# A helical minibinder against a TRAM domain-containing protein

The target, a TRAM domain-containing protein from Methanosarcinaceae: MSEVNESDRFECVVINVIDSLMWKGVVVEETRSGGRVYFGKVKPDNFNYGPGDILYLGVKKLPYGTEEMSAEVSLYDSEDRKLDWTFI

The starting binder, 91 residues long: SKLRRYARVARRIVKRVESEEDATEIGFALFKHLLVKFPSPRELREAFDGLKDAVQDVVDNNPKLQKFRNTFNEAFDILQEALDEIVKQLQ

Predicted complex (target, then binder):
């Protein structure tokens, strides 16, 4: 299996936005795999993105990972600033 | 079951919390992951309740984590409101 470095970045596209009174969420789709990841923050937030916007993913495998949860994934803008992170 | 396996992994992650910031960030990350794994509103609500119960149980049974109880409770109160709004948008 190929090894993933934490410095590697994978292009993704925002495909949906969930915008509520206290929560801002974005669903992204990684361009090559079609894999989807949900990111989100409590407002006030810095998620000024909509469908079609390009962002970048970074992956850090969990040493104790399982089928249900194998890695941390982080979301980055075009200037490599970390916007959020979640599990996958 | 999928919920039981998710709760088991969530418990392992919560046991590794070492700070107030960790508690909040871990709670939020587990919630975001849960939204992907349980896409129907009914399953989401059941899974969220299961996640809350799992976290509370870990805190109750691990003395070193009891100082984070209020932080976890506050995080899950915020997440409950977020879930209610997200479920409305899915319907």
């Amino acid at each position: 299996m190929s090894e993933v470095n934490e410095s590697d970045r994978f292009e993704c596209v925002v495909i949906n936005v969930i915008d509520s009174l206290m929560w801002k969420g974005v669903v992204v789709e990684e361009t090559r795999s079609g894999g989807r990841v949900y990111f989100g923050k409590v407002k006030p937030d810095n998620f000024n993105y909509g469908p079609g916007d390009i962002l970048y993913l970074g992956v850090k495998k969990l040493p104790y990972g399982t089928e249900e949860m194998s890695a941390e994934v982080s979301l980055y803008d075009s200037e490599d600033r970390k916007l959020d992170w979640t599990f996958i | 079951s999928k919920l039981r396996r998710y709760a088991r992994v969530a418990r392992r992650i919560v046991k590794r919390v070492e700070s107030e910031e960790d508690a909040t960030e871990i709670g939020f990350a587990l919630f975001k992951h849960l939204l992907v794994k349980f896409p129907s509103p009914r399953e989401l609500r059941e899974a969220f309740d299961g996640l809350k119960d799992a976290v509370q149980d870990v805190v109750d049974n691990n003395p070193k984590l009891q100082k984070f109880r209020n932080t976890f409770n506050e995080a899950f109160d915020i997440l409950q409101e977020a879930l209610d709004e997200i479920v409305k948008q899915l319907q």

The site was a patch of strands and adjoining loops. Binder helix 2 lay across the target's Tyr38, Trp85 and Phe87, helix 1 faced its Tyr64, Glu68 and Met69, and helix 4 ran along its stretch from Ile18 to Trp23. All structures and binding outcomes here were computed, and none was measured.

## Around the target's Trp23 and Trp85

The first trial made three substitutions in the binder, Arg12Glu/Ile26Val/Val36Leu. Ile26 had rested on the target's Trp85, while Arg12 and Val36 only grazed its Tyr64 and Tyr38, respectively. Predicted affinity increased, and the variant became the current lead. Glu12 settled against Tyr64, Val26 brushed Trp85 and Phe87, and Leu36 just reached the target's Arg36 and Val37. No single substitution could be credited.

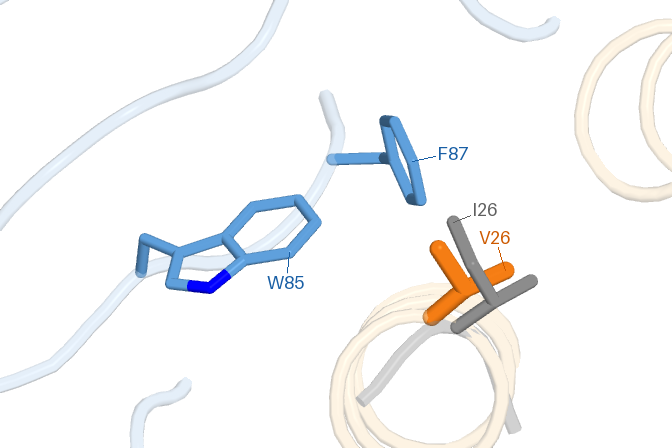
Ile26Val beside the target's Trp85 and Phe87, with the old side chain gray, the new one orange and target residues blue. In every panel, a dashed line is a polar contact in that particular model; a bond that most other predictions lack is treated as absent in the text.

Ala82Ile enlarged a helix 4 side chain that sat on the target's Trp23. Computed binding went up sharply, and the substitution was carried forward. Ile82 touched the target's Met22 as well as Trp23, and binder Phe28 took over from Phe31 against the tryptophan. The branched side chain probably filled hydrophobic space that a methyl group had left open.

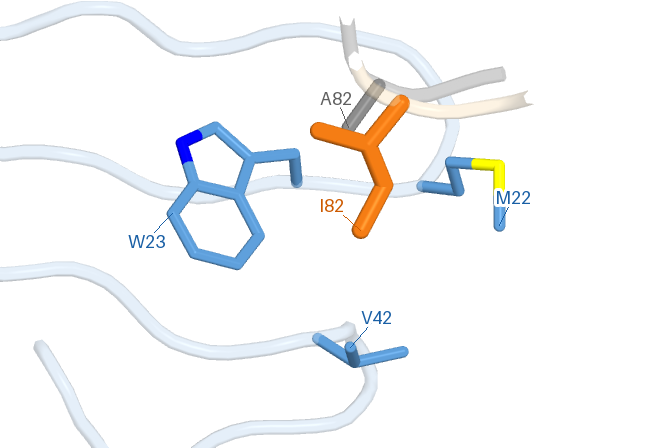
Ala82Ile with the target's Met22, Trp23 and Val42.

Next came Glu12Phe/Val26Thr/Glu85Asp. In the current lead, Glu12 lay on the target's Tyr64, Val26 on its Trp85, and Glu85 hydrogen-bonded to its Ser20 and Met22 backbone. The variant came out far behind in the prediction. Phe12 moved to the target's Leu62, and Thr26 made only glancing contacts. Asp85 still bonded to Ser20 but exchanged Met22 for the Leu21 backbone, perhaps for lack of reach. Any of these could have contributed.

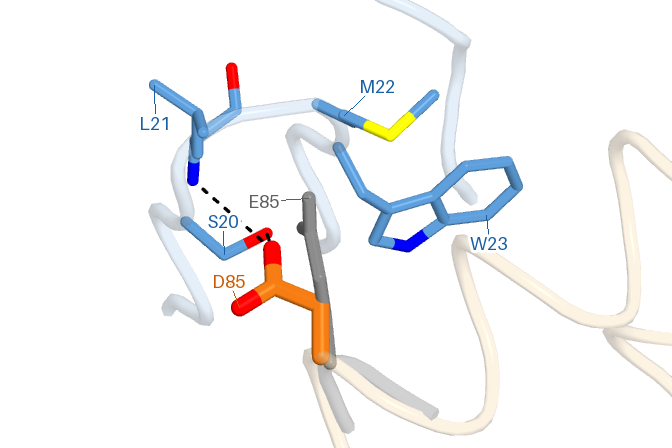
Glu85Asp with the target's Ser20, Leu21, Met22 and Trp23.

## The Tyr64 and Met69 side

Arg16His replaced a helix 1 arginine lying against the target's Tyr64. Predicted affinity fell steeply. Histidine still touched the tyrosine, so the contacts did not explain the drop.

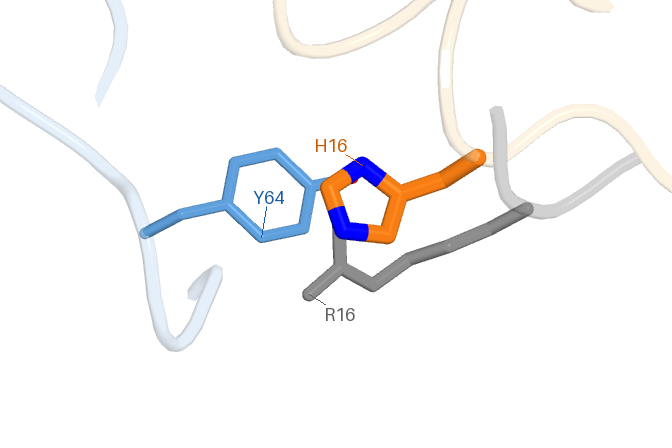
Arg16His next to the target's Tyr64.

In helix 2, Leu30Ile changed the shape of a residue nestled against the target's Met69 and Phe87. Computed binding went down by a wide margin. Ile30 lost Met69 and scarcely met Phe87, suggesting that branching close to the backbone left too little bulk where these target residues needed it.

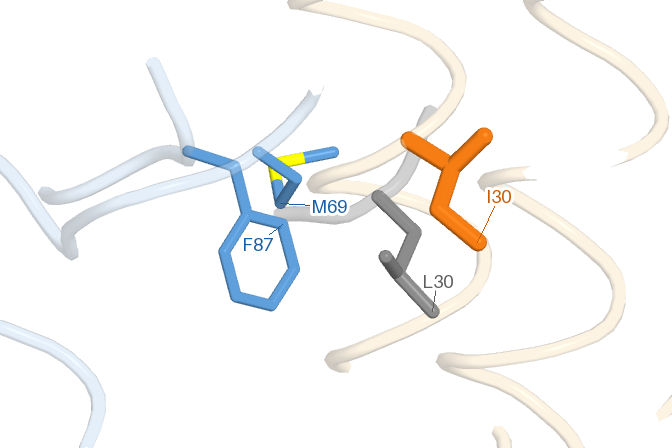
Leu30Ile with the target's Met69 and Phe87.

## The Met22 loop and the Tyr38 strand

Val26Ile/Leu36Val/Ile82Pro restored two starting residues and put proline in helix 4. Val26 had contacted the target's Trp85, Leu36 its Arg36, and Ile82 its Met22 and Trp23. Predicted affinity decreased greatly. Ile26 only skimmed the target, Val36 shifted to its Val37, and Pro82 kept Trp23 but lost Met22, as did binder Glu85. Proline may have distorted the helix, though its effect was not isolated.

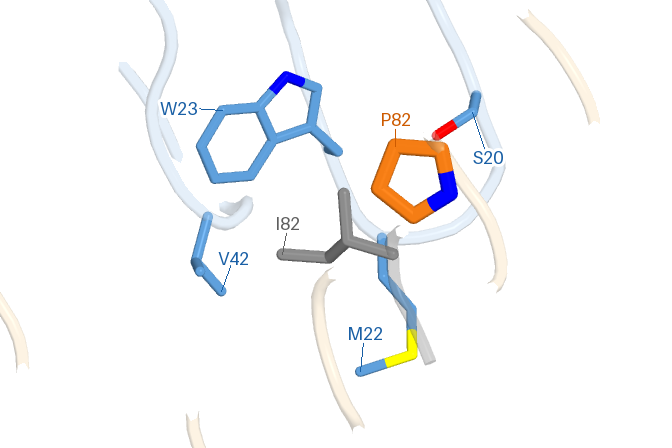
Ile82Pro with the target's Ser20, Met22, Trp23 and Val42.

Leu35Val/Ile78Leu altered a binder leucine on the target's Tyr38 and an isoleucine then only loosely touching its Met22 and Val42. The pair came out ahead in the prediction and became the current lead. Val35 kept Tyr38, and Leu78 packed against Met22. Binder Leu36 gained the target's Val27 and Tyr38, and binder His33 formed a backbone hydrogen bond to its Thr86, although binder Glu25 lost one to Trp85. Together the substitutions may have seated helix 2 more closely.

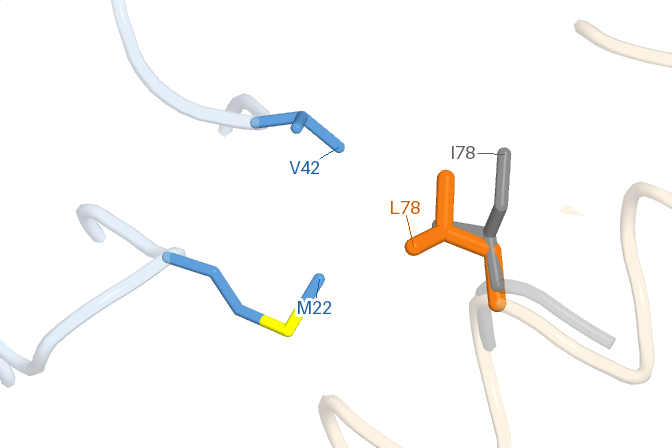
Ile78Leu with the target's Met22 and Val42.

## Helix 1 along the target's loop

Arg16His/Asp84Asn changed the arginine on the target's Tyr64 along with a binder aspartate that had no stable partner on the target. Predicted affinity fell. His16 stayed on the tyrosine and Asn84 stayed clear of the interface, but the backbone bond from binder His33 to target Thr86 disappeared, possibly reflecting a small shift in the pose.

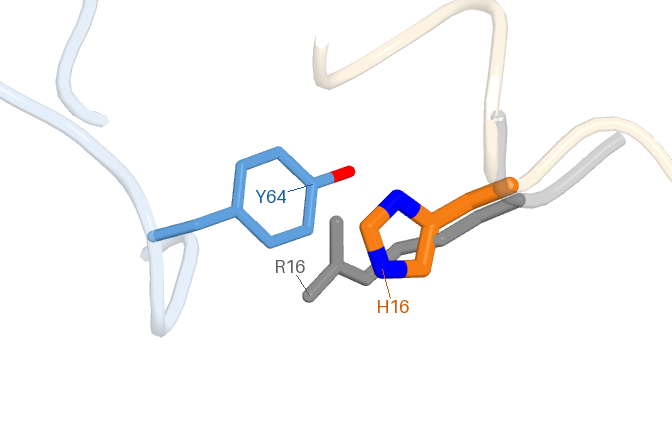
Arg16His with the target's Tyr64, in the double variant.

Val9Gly/Arg16His/Asp84Asn combined that pair with removal of a binder side chain resting on the target's Thr66 and Met69. Computed binding was essentially unchanged, and the current lead stayed. Gly9 hardly touched either residue, His16 remained on Tyr64, and the bond to Thr86 survived. Histidine's cost evidently depended on context, though it was unclear why glycine would offset it.

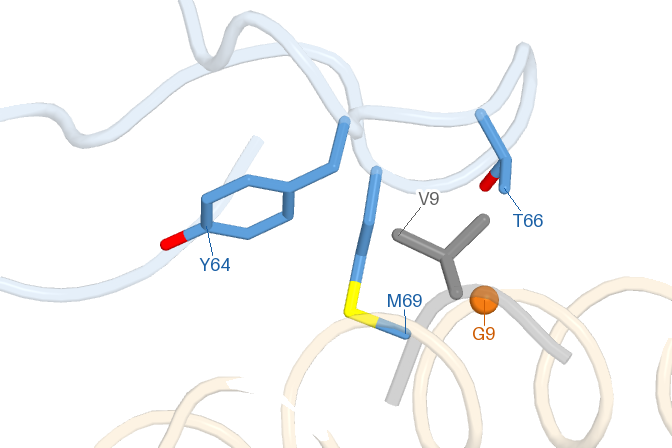
Val9Gly with the target's Tyr64, Thr66 and Met69, in the triple variant.

Val9Gly was then tried alone, again replacing the valine on the target's Thr66 and Met69. Predicted affinity held about level, and the substitution was not kept. Those contacts faded and binder Glu12 left the target's Tyr64, while binder Tyr6 gained a hydrogen bond to its Glu68. Either the valine contributed little or the new bond compensated.

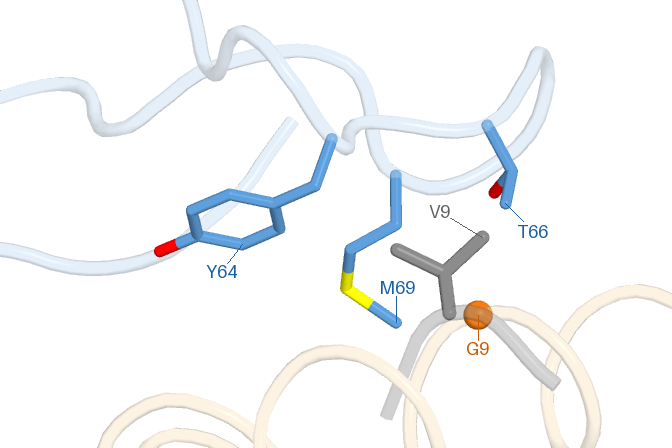
Val9Gly alone, with the target's Tyr64, Thr66 and Met69.

Tyr6Phe removed the hydroxyl from a binder ring lying on the target's Met69. Predicted affinity decreased markedly. The ring stayed on Met69, yet the binder lost its backbone bond to Thr86, Leu36 left the target's Val27, and Ile82 left its Met22. The hydroxyl had no steady target partner in the current lead, so its influence may have been indirect.

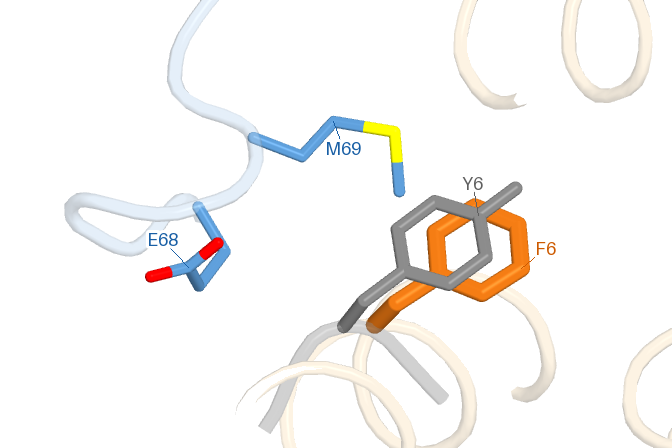
Tyr6Phe with the target's Glu68 and Met69.

## The edges of the interface

Near the end of helix 4, Gln89Leu replaced a side chain hydrogen-bonded to the backbone of the target's Asp19. Computed binding went down a long way. Leu89 found no lasting contact, binder Ile86 lost the target's Ile18, and the contacts with Thr86 and Val27 seen at binder His33 and Leu36 also lapsed. A leucine side chain cannot hydrogen-bond, so it probably left this end untethered.

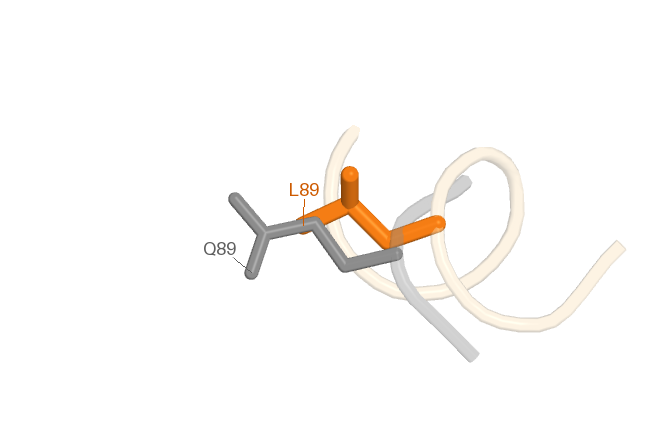
Gln89Leu, with the old binder laid onto the new pose and no target residue near enough to draw.

Arg16Ile/Ile86Leu changed the binder's contact with the target's Tyr64 and an isoleucine packed on its Ile18 and Trp23. This variant finished far behind in the prediction. No reliable pose emerged, so new contacts could not be read and neither substitution could be singled out.

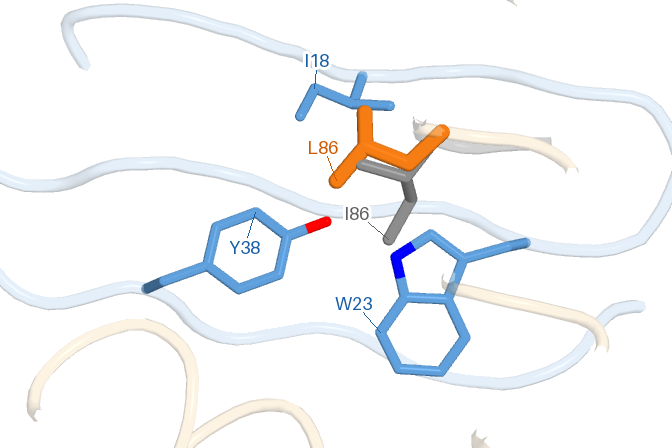
Ile86Leu with the target's Ile18, Trp23 and Tyr38, the variant laid onto the earlier design's pose.

In Arg16His/Phe68Leu/Lys88Ala, only the first of the three binder residues had a steady target contact, with Tyr64. Predicted affinity decreased. His16 now just grazed the tyrosine, and Leu68 and Ala88 remained off the interface. The bond to the target's Thr86 went, as did binder Leu36's hold on its Val27 and Tyr38. Shrinking Phe68 might have altered the binder's own packing, but that was not tested separately.

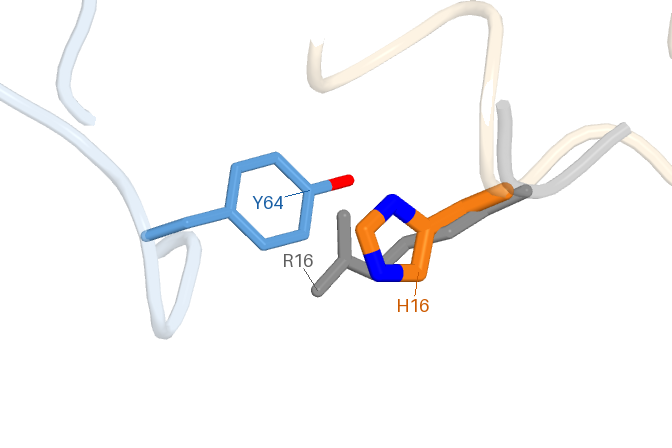
Arg16His with the target's Tyr64, in the variant also carrying Phe68Leu/Lys88Ala.

Tyr6Phe/Asn70Pro revisited the ring on the target's Met69 and changed a helix 4 asparagine that made no regular contact with the target. Computed binding went down. Phe6 kept Met69, Pro70 made no steady contact, and the backbone bond to the target's Thr86 was again absent. The contacts did not establish why the drop was smaller than with Tyr6Phe alone.

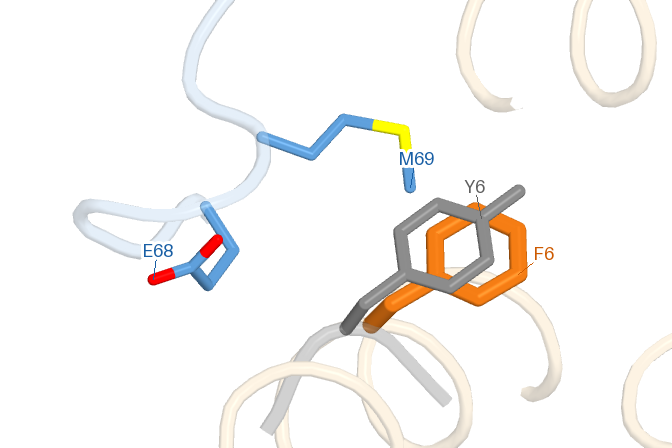
Tyr6Phe with the target's Glu68 and Met69, in the variant also carrying Asn70Pro.

## Helix 2 across the strands

Lys32Arg kept the charge at the heart of the interface. The binder's lysine lay among the target's Trp23, Tyr38, Phe39, Gly40 and Thr86, hydrogen-bonded to the backbones of its Gly40 and Trp85, and formed a salt bridge with its Asp84. Predicted affinity fell drastically, and the complex could not be modelled with confidence. A broad, flat guanidinium group probably could not fit a pocket suited to lysine's compact amine.

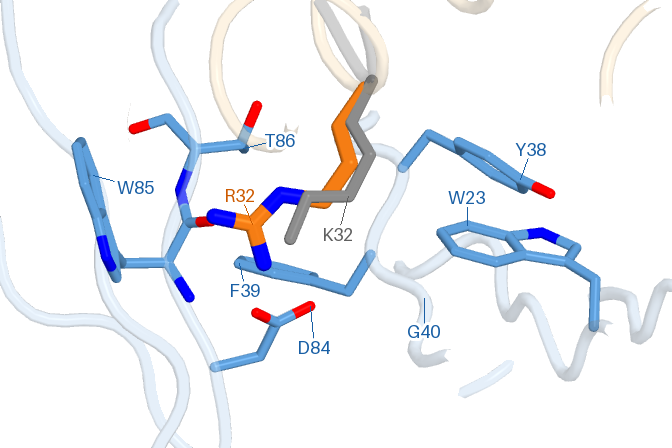
Lys32Arg with the target's Trp23, Tyr38, Phe39, Gly40, Asp84, Trp85 and Thr86, the variant laid onto the earlier design's pose.

Phe28Tyr added a hydroxyl to a binder ring touching the target's Trp23 and Val42. Computed binding stayed about the same, and the current lead was retained. Tyr28 kept Val42 but ceded Trp23 to binder Phe31, while binder Leu78 gained Val42 and Gln89 gained the target's Ile18. The neighbors appeared able to redistribute the packing.

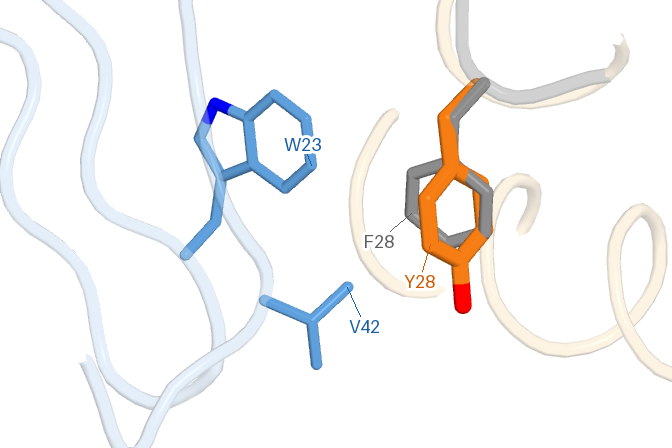
Phe28Tyr with the target's Trp23 and Val42.

Glu25Pro replaced a helix 2 glutamate lying against the target's Trp85. The variant came out a long way behind in the prediction and yielded no trustworthy pose. Proline lacks an amide hydrogen and restricts the backbone, so it may have disturbed the helix as well as the tryptophan contact.

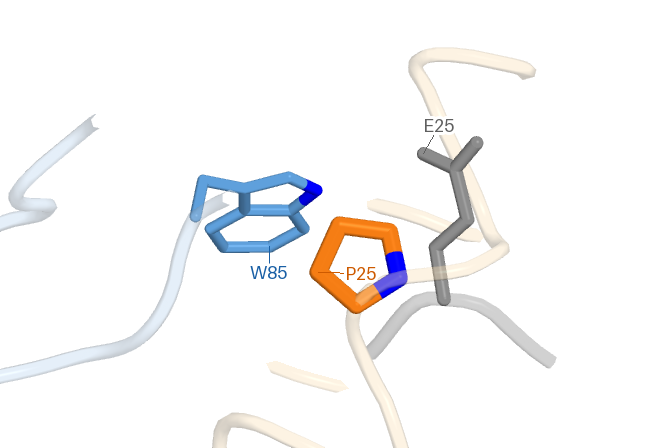
Glu25Pro with the target's Trp85, the variant laid onto the earlier design's pose.

Arg5Trp/His33Tyr/Glu85Met changed polar residues in three binder helices. Arg5 had formed a salt bridge with the target's Glu68, and Glu85 had bonded to its Ser20 and Met22. His33 had packed on the target's Met69, Phe87 and Ile88 and bonded to the backbones of its Glu68, Thr86 and Phe87. Predicted affinity decreased heavily, with no dependable pose. Lost polar pairings and added bulk were both plausible causes, but could not be separated.

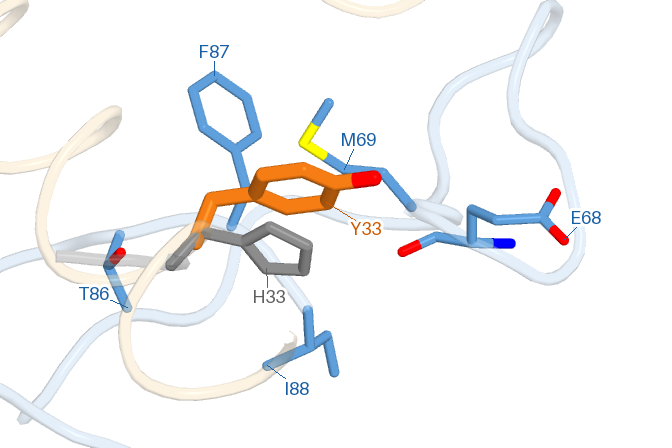
His33Tyr with the target's Glu68, Met69, Thr86, Phe87 and Ile88, the variant laid onto the earlier design's pose.

## The whole interface

The best design was the one from the seventh trial, carrying Arg12Glu/Ile26Val/Leu35Val/Val36Leu/Ile78Leu/Ala82Ile. It came out far ahead of the start in the prediction, with a confidently modelled interface.

Its sequence: SKLRRYARVAREIVKRVESEEDATEVGFALFKHLVLKFPSPRELREAFDGLKDAVQDVVDNNPKLQKFRNTFNEAFDLLQEILDEIVKQLQ

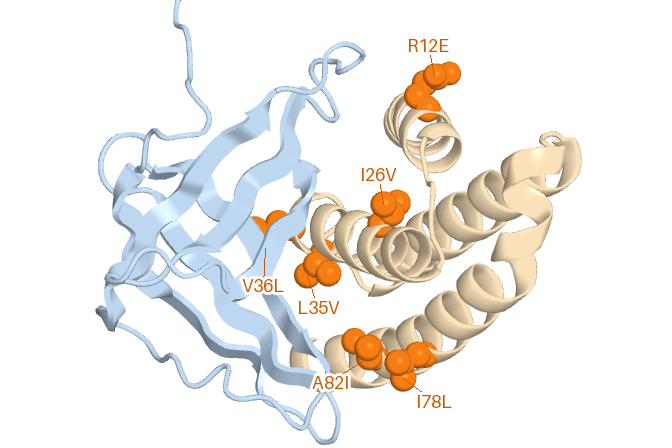
The final complex, with the target pale blue, the binder pale orange and side chains differing from the start as orange spheres.

The predictions favored a binder with lysine at position 32, reaching the target's Asp84 and nearby backbone, and leucine at 30 against its Met69 and Phe87. On helix 4, they favored isoleucine over alanine at 82 to cover the target's Met22 and Trp23, and hydrogen-bonding glutamine at 89 for its Asp19 backbone. On helix 1, tyrosine was preferred at 6, and arginine was the safer choice at 16.

Support for the binder's Glu12, Val26, Val35, Leu36 and Leu78 came only from combinations, as did the case for keeping Arg5, His33, Glu85 and Ile86. The backbone bond from binder His33 to target Thr86 was a useful sign, since every variant seen to lose it had lower predicted affinity.

Glycine at binder position 9 and tyrosine at 28 were tolerated without gain. The predictions argued against proline at 25, and less directly at 82, and against assuming that a similar side chain will do: Lys32Arg, Leu30Ile and Tyr6Phe each carried a large cost in computed binding.